Interviewer: The target is a type II toxin-antitoxin system RelE/ParE family toxin from a Deltaproteobacteria bacterium: MKDFRVEAVAQTEFEEAAVWYENQRLGLGLEFIAEVDRVLIRIAHTDRFSTAPIATIHGGVIRREFVDRFPYHVIFVETETLRRVIMIRRGSSAPARWRSRI

The starting binder is this nanobody: DVQLVESGGGLVQPGGSLRLSCAYSGSISSRTIMDWYRQAPGKERELVAGIIRDSSKYADSTNYADSVKGRFTISRDSAKNTVYLQMNSLKPEDTAVYYCNAKHILKSGGGDYWGQGTQVTVSS

Predicted starting complex, target first:
């Protein structure tokens, strides 16, 4: 079973997005939180991902999961022992922004 | 673990005002959404107002259901560990049990806490 972490910068991105959605409509931030939480649970507990990684790095791979209903992606590093969430951002953000976080 | 206790409910005439309080104990972080819900007899529980700390600005962001905008104000006094709902221009339609809710943003599967509720009755 792999260890699971969410990096502080990804946590901040998630919190900012939740605030932003809640400002659009009462309760929308709560819905966003629920959908992201589902993804984080899946990343923490999935034994083996069937999708191709988006990149290979020394000692591991970079994987991406999509947030249902919202245009957000969750980017994480996967090694033999660890899954580390490094980014929670809109899919239209500048490509490869996660590279400075590995 | 968080405990929430509502108070300030009561009987009031239409057009009157009440202030509800939600005292909280335990670890409450800036990553916590605090909400007021209400449930009228025979109806589903509905979200009325919410407050979330914007940690980047040391300021709260608030939002309201359309039915209460301009009449209700949610606020927070962190020194007293209390969230308030100021209810003005009350209508018979506002009659309900009001519940305080706290939810941690990053705590997967946990951190959803409810108070026991306080009754508000608006009657002529």
């Amino acid at each position: 079973m792999k260890d699971f972490r969410v990096e502080a910068v990804a946590q901040t991105e998630f919190e900012e997005a939740a605030v932003w959605y809640e400002n659009q409509r009462l309760g929308l931030g709560l819905e966003f939180i629920a959908e992201v939480d589902r993804v984080l649970i899946r990343i923490a507990h999935t034994d083996r991902f069937s999708t191709a990684p988006i990149a290979t790095i020394h000692g591991g791979v970079i994987r991406r999961e999509f947030v249902d209903r919202f245009p957000y992606h969750v980017i994480f590093v996967e090694t033999e022992t660890l899954r580390r969430v490094i980014m929670i951002r809109r899919g239209s953000s500048a490509p490869a922004r996660w590279r400075s976080r590995i | 673990d968080v405990q929430l206790v509502e108070s300030g409910g009561g009987l009031v005439q239409p057009g009157g005002s009440l202030r509800l309080s939600c005292a909280y104990s335990g670890s409450i972080s800036s990553r916590t959404i605090m909400d007021w819900y209400r449930q009228a007899p025979g109806k589903e529980r509905e979200l009325v107002a919410g407050i979330i700390r914007d940690s980047s600005k040391y300021a709260d962001s608030t939002n309201y259901a359309d039915s209460v905008k301009g009449r209700f104000t949610i606020s927070r006094d962190s020194a007293k560990n209390t969230v308030y709902l100021q209810m003005n221009s009350l209508k018979p339609e506002d009659t309900a049990v009001y519940y305080c809710n706290a939810k941690h943003i990053l705590k997967s599967g946990g951190g959803d806490y409810w108070g026991q509720g306080t009754q508000v009755t608006v009657s002529s």

How does it sit on the toxin?

Designer: The predictions give it no reliable placement. All structures and binding outcomes here come from computation, not experiment. Residues are numbered sequentially along each chain, not by an antibody scheme, and each candidate is compared with the template, the best design so far.

Interviewer: What does I33Y do in the binder's CDR1?

Designer: The isoleucine has no dependable contacts, and the substitution is predicted to be deleterious. The binder remains unplaced, so there is no structural explanation.

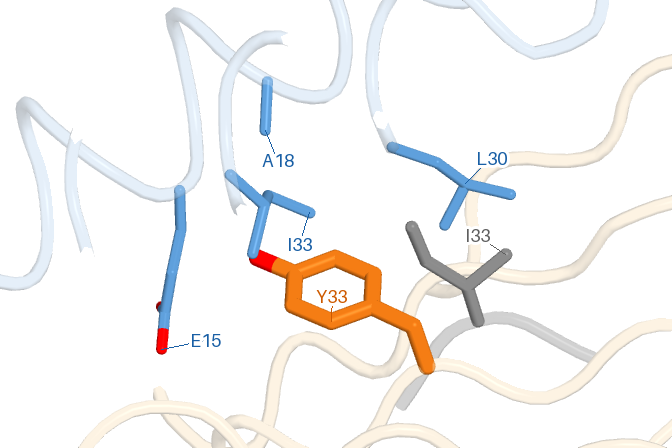
Binder I33Y with target E15, A18, L30 and I33, showing the old side chain in gray, the new in orange and target residues in blue. These views use one predicted model apiece and draw its polar contacts as dashes; the description keeps to bonds found in a majority of the models.

Interviewer: And S108K, in CDR3?

Designer: The serine likewise has no assignable partner. Lysine is predicted to be deleterious, again without a pose to interpret, so the starting design stays.

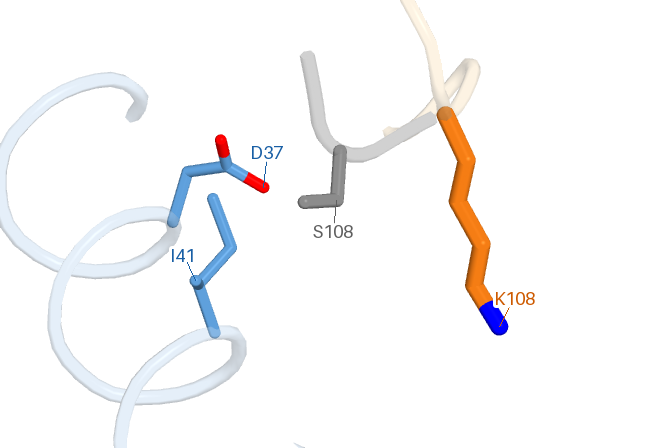
Binder S108K with target D37 and I41.

Interviewer: What about L106F, in the same loop?

Designer: The leucine's contacts are also unknown. This substitution is predicted to be beneficial and enters the template. The binder now settles with F106 against target V6, Q11, F14 and E15. An aromatic ring probably covers the patch around F14 better than leucine does.

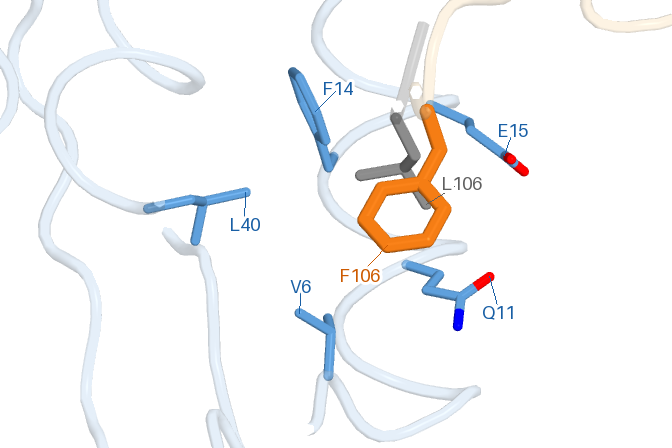
Binder L106F with target V6, Q11, F14, E15 and L40.

Interviewer: Its neighbour I105 rests on target F14, E15, A18 and I33. How does I105Y fare?

Designer: It is predicted to be deleterious. Tyrosine keeps target F14 and I33 but loses E15 and A18, suggesting that its long, flat ring fits this surface less well.

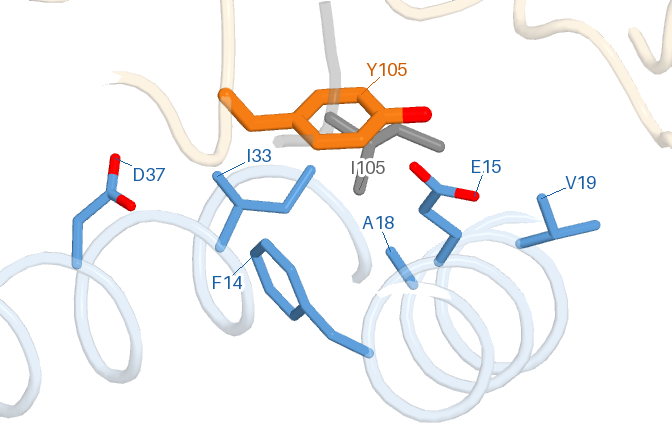
Binder I105Y with target F14, E15, A18, V19, I33 and D37.

Interviewer: What happens with F106W, where phenylalanine meets target V6, Q11, F14 and E15?

Designer: The predicted effect is deleterious, so phenylalanine stays. Tryptophan retains those partners except E15. Its larger ring may sit less snugly.

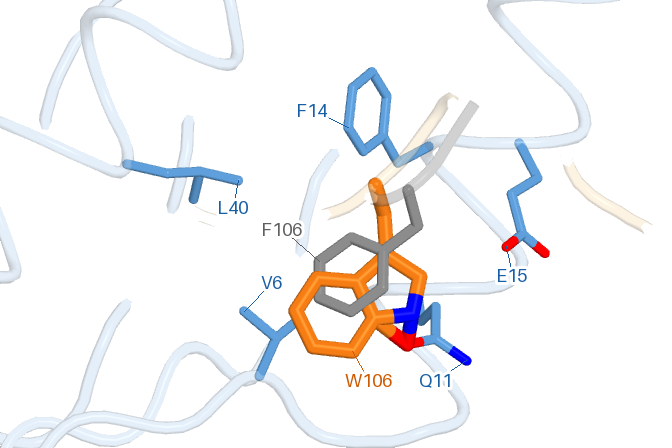
Binder F106W with target V6, Q11, F14, E15 and L40.

Interviewer: Back at the isoleucine against target F14, E15, A18 and I33, what about I105L?

Designer: That is predicted to be strongly deleterious, and the binder loses its defined placement. Leucine is similarly sized and hydrophobic, so isoleucine's branching near the backbone may be what matters.

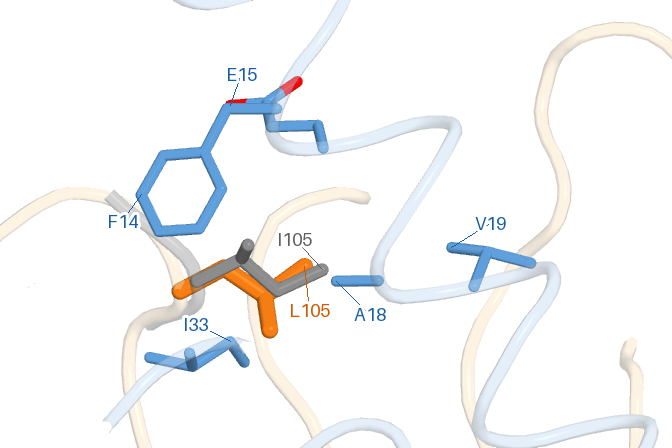
Binder I105L with target F14, E15, A18, V19 and I33.

Interviewer: K103, in CDR3, only grazes target L30. What does K103F do?

Designer: Phenylalanine is predicted to be strongly deleterious here. No reliable pose remains. A rigid ring or the lost charge could be responsible, but lysine's faint contact doesn't explain so large an effect.

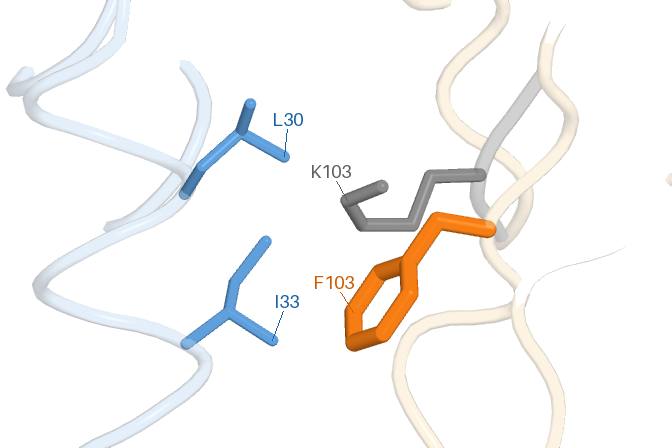
Binder K103F with target L30 and I33.

Interviewer: And I105K, at the position contacting target F14, E15, A18 and I33?

Designer: The prediction is strongly deleterious, with no settled arrangement. Although target E15 is nearby, the patch is mostly hydrophobic, and burying a charge there is probably costly.

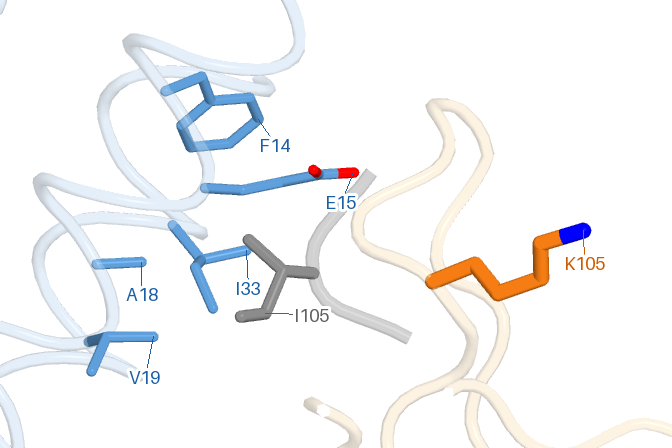
Binder I105K, laid onto the earlier pose, with target F14, E15, A18, V19 and I33.

Interviewer: In CDR2, I52 lies against target V19. How does I52Y compare?

Designer: On this template it is predicted to be strongly deleterious. The pose becomes uncertain, perhaps because this interface cannot accommodate the extra bulk.

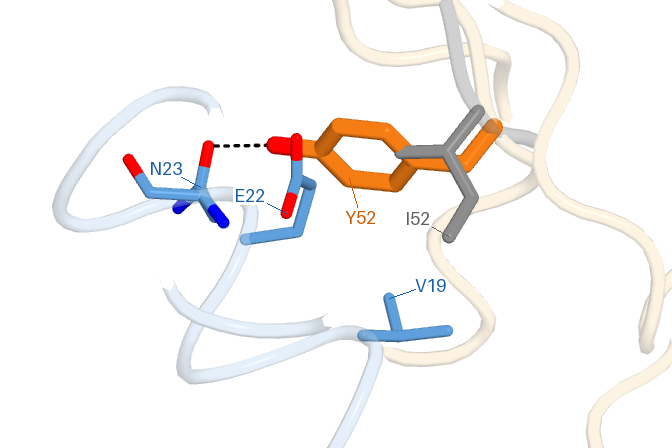
Binder I52Y with target V19, E22 and N23.

Interviewer: Nearby, D54 hydrogen-bonds to target N23. What about D54E?

Designer: This candidate is predicted to be strongly deleterious and cannot be reliably placed. The charge is unchanged, so the extra carbon may push the carboxylate out of position. The template still carries only L106F.

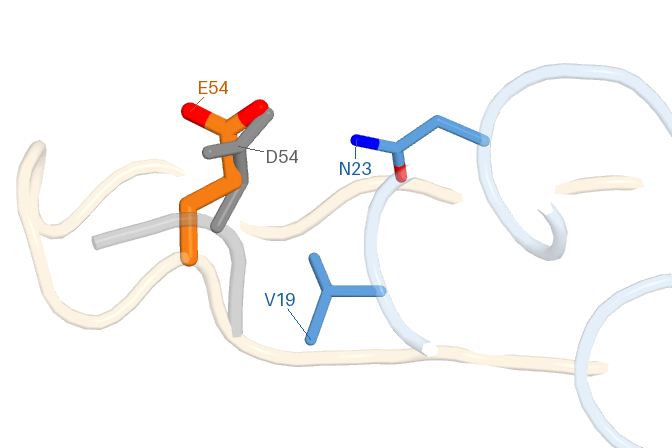
Binder D54E, laid onto the earlier pose, with target V19 and N23.

Interviewer: What does K103R do to the lysine that brushes target L30?

Designer: Arginine is predicted to be beneficial and is carried forward. It lightly touches target L30 and I33. Greater reach with the same charge may help, though such faint contacts are thin evidence.

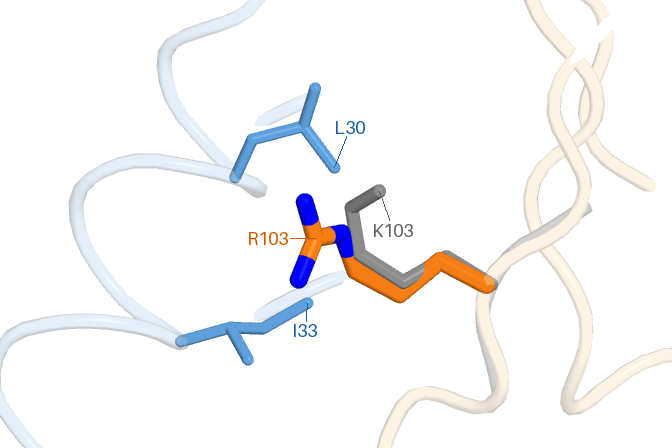
Binder K103R with target L30 and I33.

Interviewer: D35, in CDR1, sits near target E22, another negative charge. How does D35T fare?

Designer: It is predicted to be beneficial and joins the template. Threonine just reaches target L30, while binder R103 now presses against target I33 and forms a salt bridge with D37. Removing the repulsion plausibly lets the surfaces settle together.

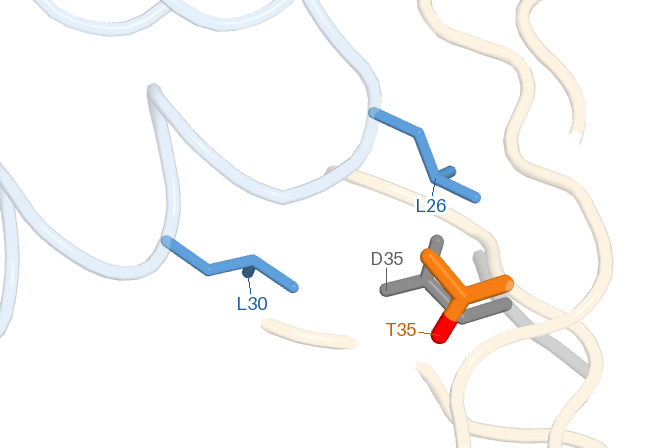
Binder D35T with target L26 and L30.

Interviewer: Binder I52 still contacts target V19. What does I52Y do on this template?

Designer: Now it is predicted to be beneficial, and it is kept. Tyrosine spreads over target V19, E22 and N23 and hydrogen-bonds to N23. Binder R31 gains a hydrogen bond to target Q11, binder N63 gains one to the N23 backbone, and binder D54 meets V19. Binder I33 loses its packing against target E22, and binder S61 its bond to N23. The background differs from before only by K103R and D35T, so one or both apparently allow a seating that suits the ring.

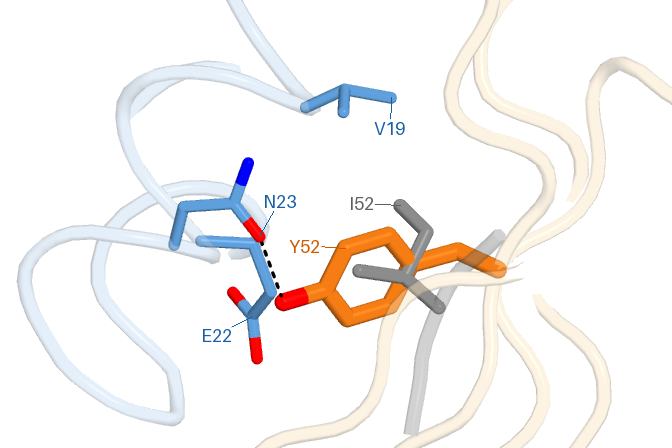
Binder I52Y with target V19, E22 and N23.

Interviewer: G109, in CDR3, has no consistent partner. What about G109P?

Designer: Proline is predicted to be neutral, so glycine stays. It skims target I41, apparently too lightly to matter.

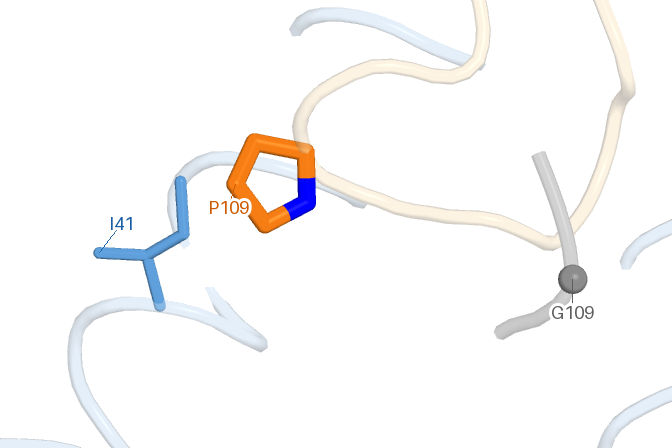
Binder G109P, with the old binder laid onto the new pose, beside target I41.

Interviewer: How do S55Q, R103A and G110N fare together?

Designer: Beforehand, S55 grazes target E16, R103 lies against target L30 and pairs with D37, and G110 has no lasting contact. The combination is predicted to be beneficial and becomes the template. Q55 brushes target E15, A103 brushes L30, and N110 still lacks a steady partner. The salt bridge goes, as does binder F106's contact with target L40. However, binder K107 now rests on target I33, and the backbones of S108 and G109 hydrogen-bond to target D37. CDR3 may be resettling around that carboxylate, but no single substitution can take the credit.

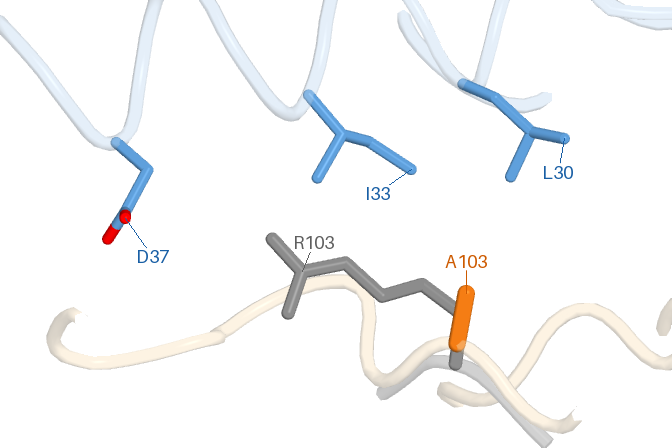
Binder R103A with target L30, I33 and D37.

Interviewer: And Y52H, D54R and I105L together?

Designer: Y52 covers target V19, E22 and N23, D54 touches V19, and both hydrogen-bond to N23. I105 sits on target F14, E15 and I33. Replacing them is predicted to be strongly deleterious, and no dependable pose survives. I105L is a suspect given its earlier result, but this candidate cannot separate the effects.

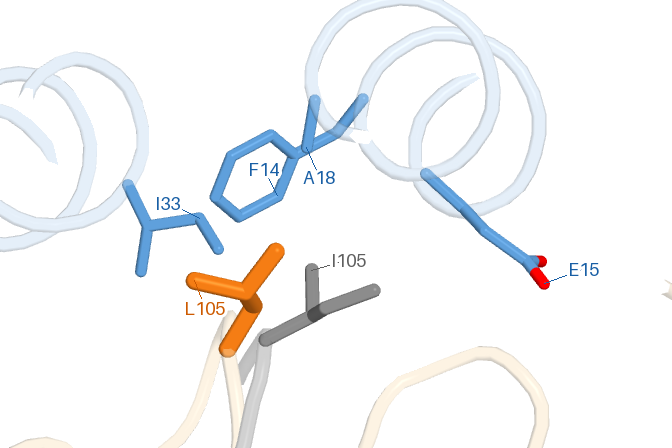
Binder I105L, laid onto the earlier pose, with target F14, E15, A18 and I33.

Interviewer: Which design comes out best overall?

Designer: The one carrying D35T, I52Y, S55Q, K103A, L106F and G110N. It has a confidently modelled interface and is predicted to be far better than the start: DVQLVESGGGLVQPGGSLRLSCAYSGSISSRTIMTWYRQAPGKERELVAGIYRDQSKYADSTNYADSVKGRFTISRDSAKNTVYLQMNSLKPEDTAVYYCNAAHIFKSGNGDYWGQGTQVTVSS

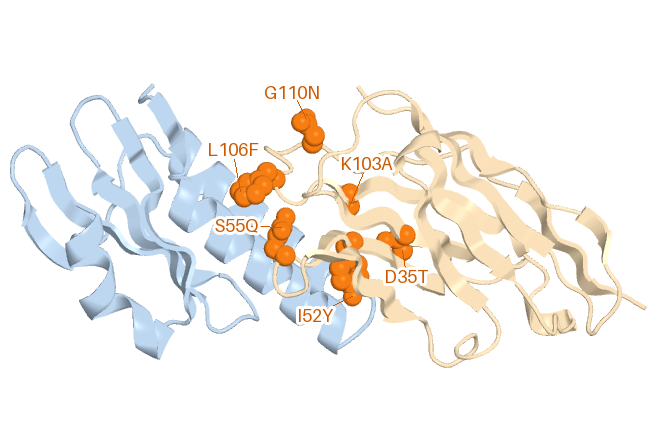
The final complex, with the target pale blue, the binder pale orange and side chains that differ from the start as orange spheres.

Interviewer: So what does this target want from a binder?

Designer: The predictions favor closely fitted hydrophobic side chains on the helical surface around target F14: isoleucine at binder position 105 over leucine, tyrosine or lysine, and phenylalanine at 106 over leucine or tryptophan. At target V19 and N23, they favor aspartate over glutamate at 54, and tyrosine at 52, though the tyrosine helps only in the background containing K103R and D35T.

Around that core, binder R31 engages target Q11 and E15, binder I33 meets target L30, and framework L47 and N63 cover target L26. The CDR3 backbone can satisfy target D37, so position 103 need not stay charged, although phenylalanine there is disfavored. The predictions also favor a small neutral residue at binder position 35, avoiding a negative charge beside target E22.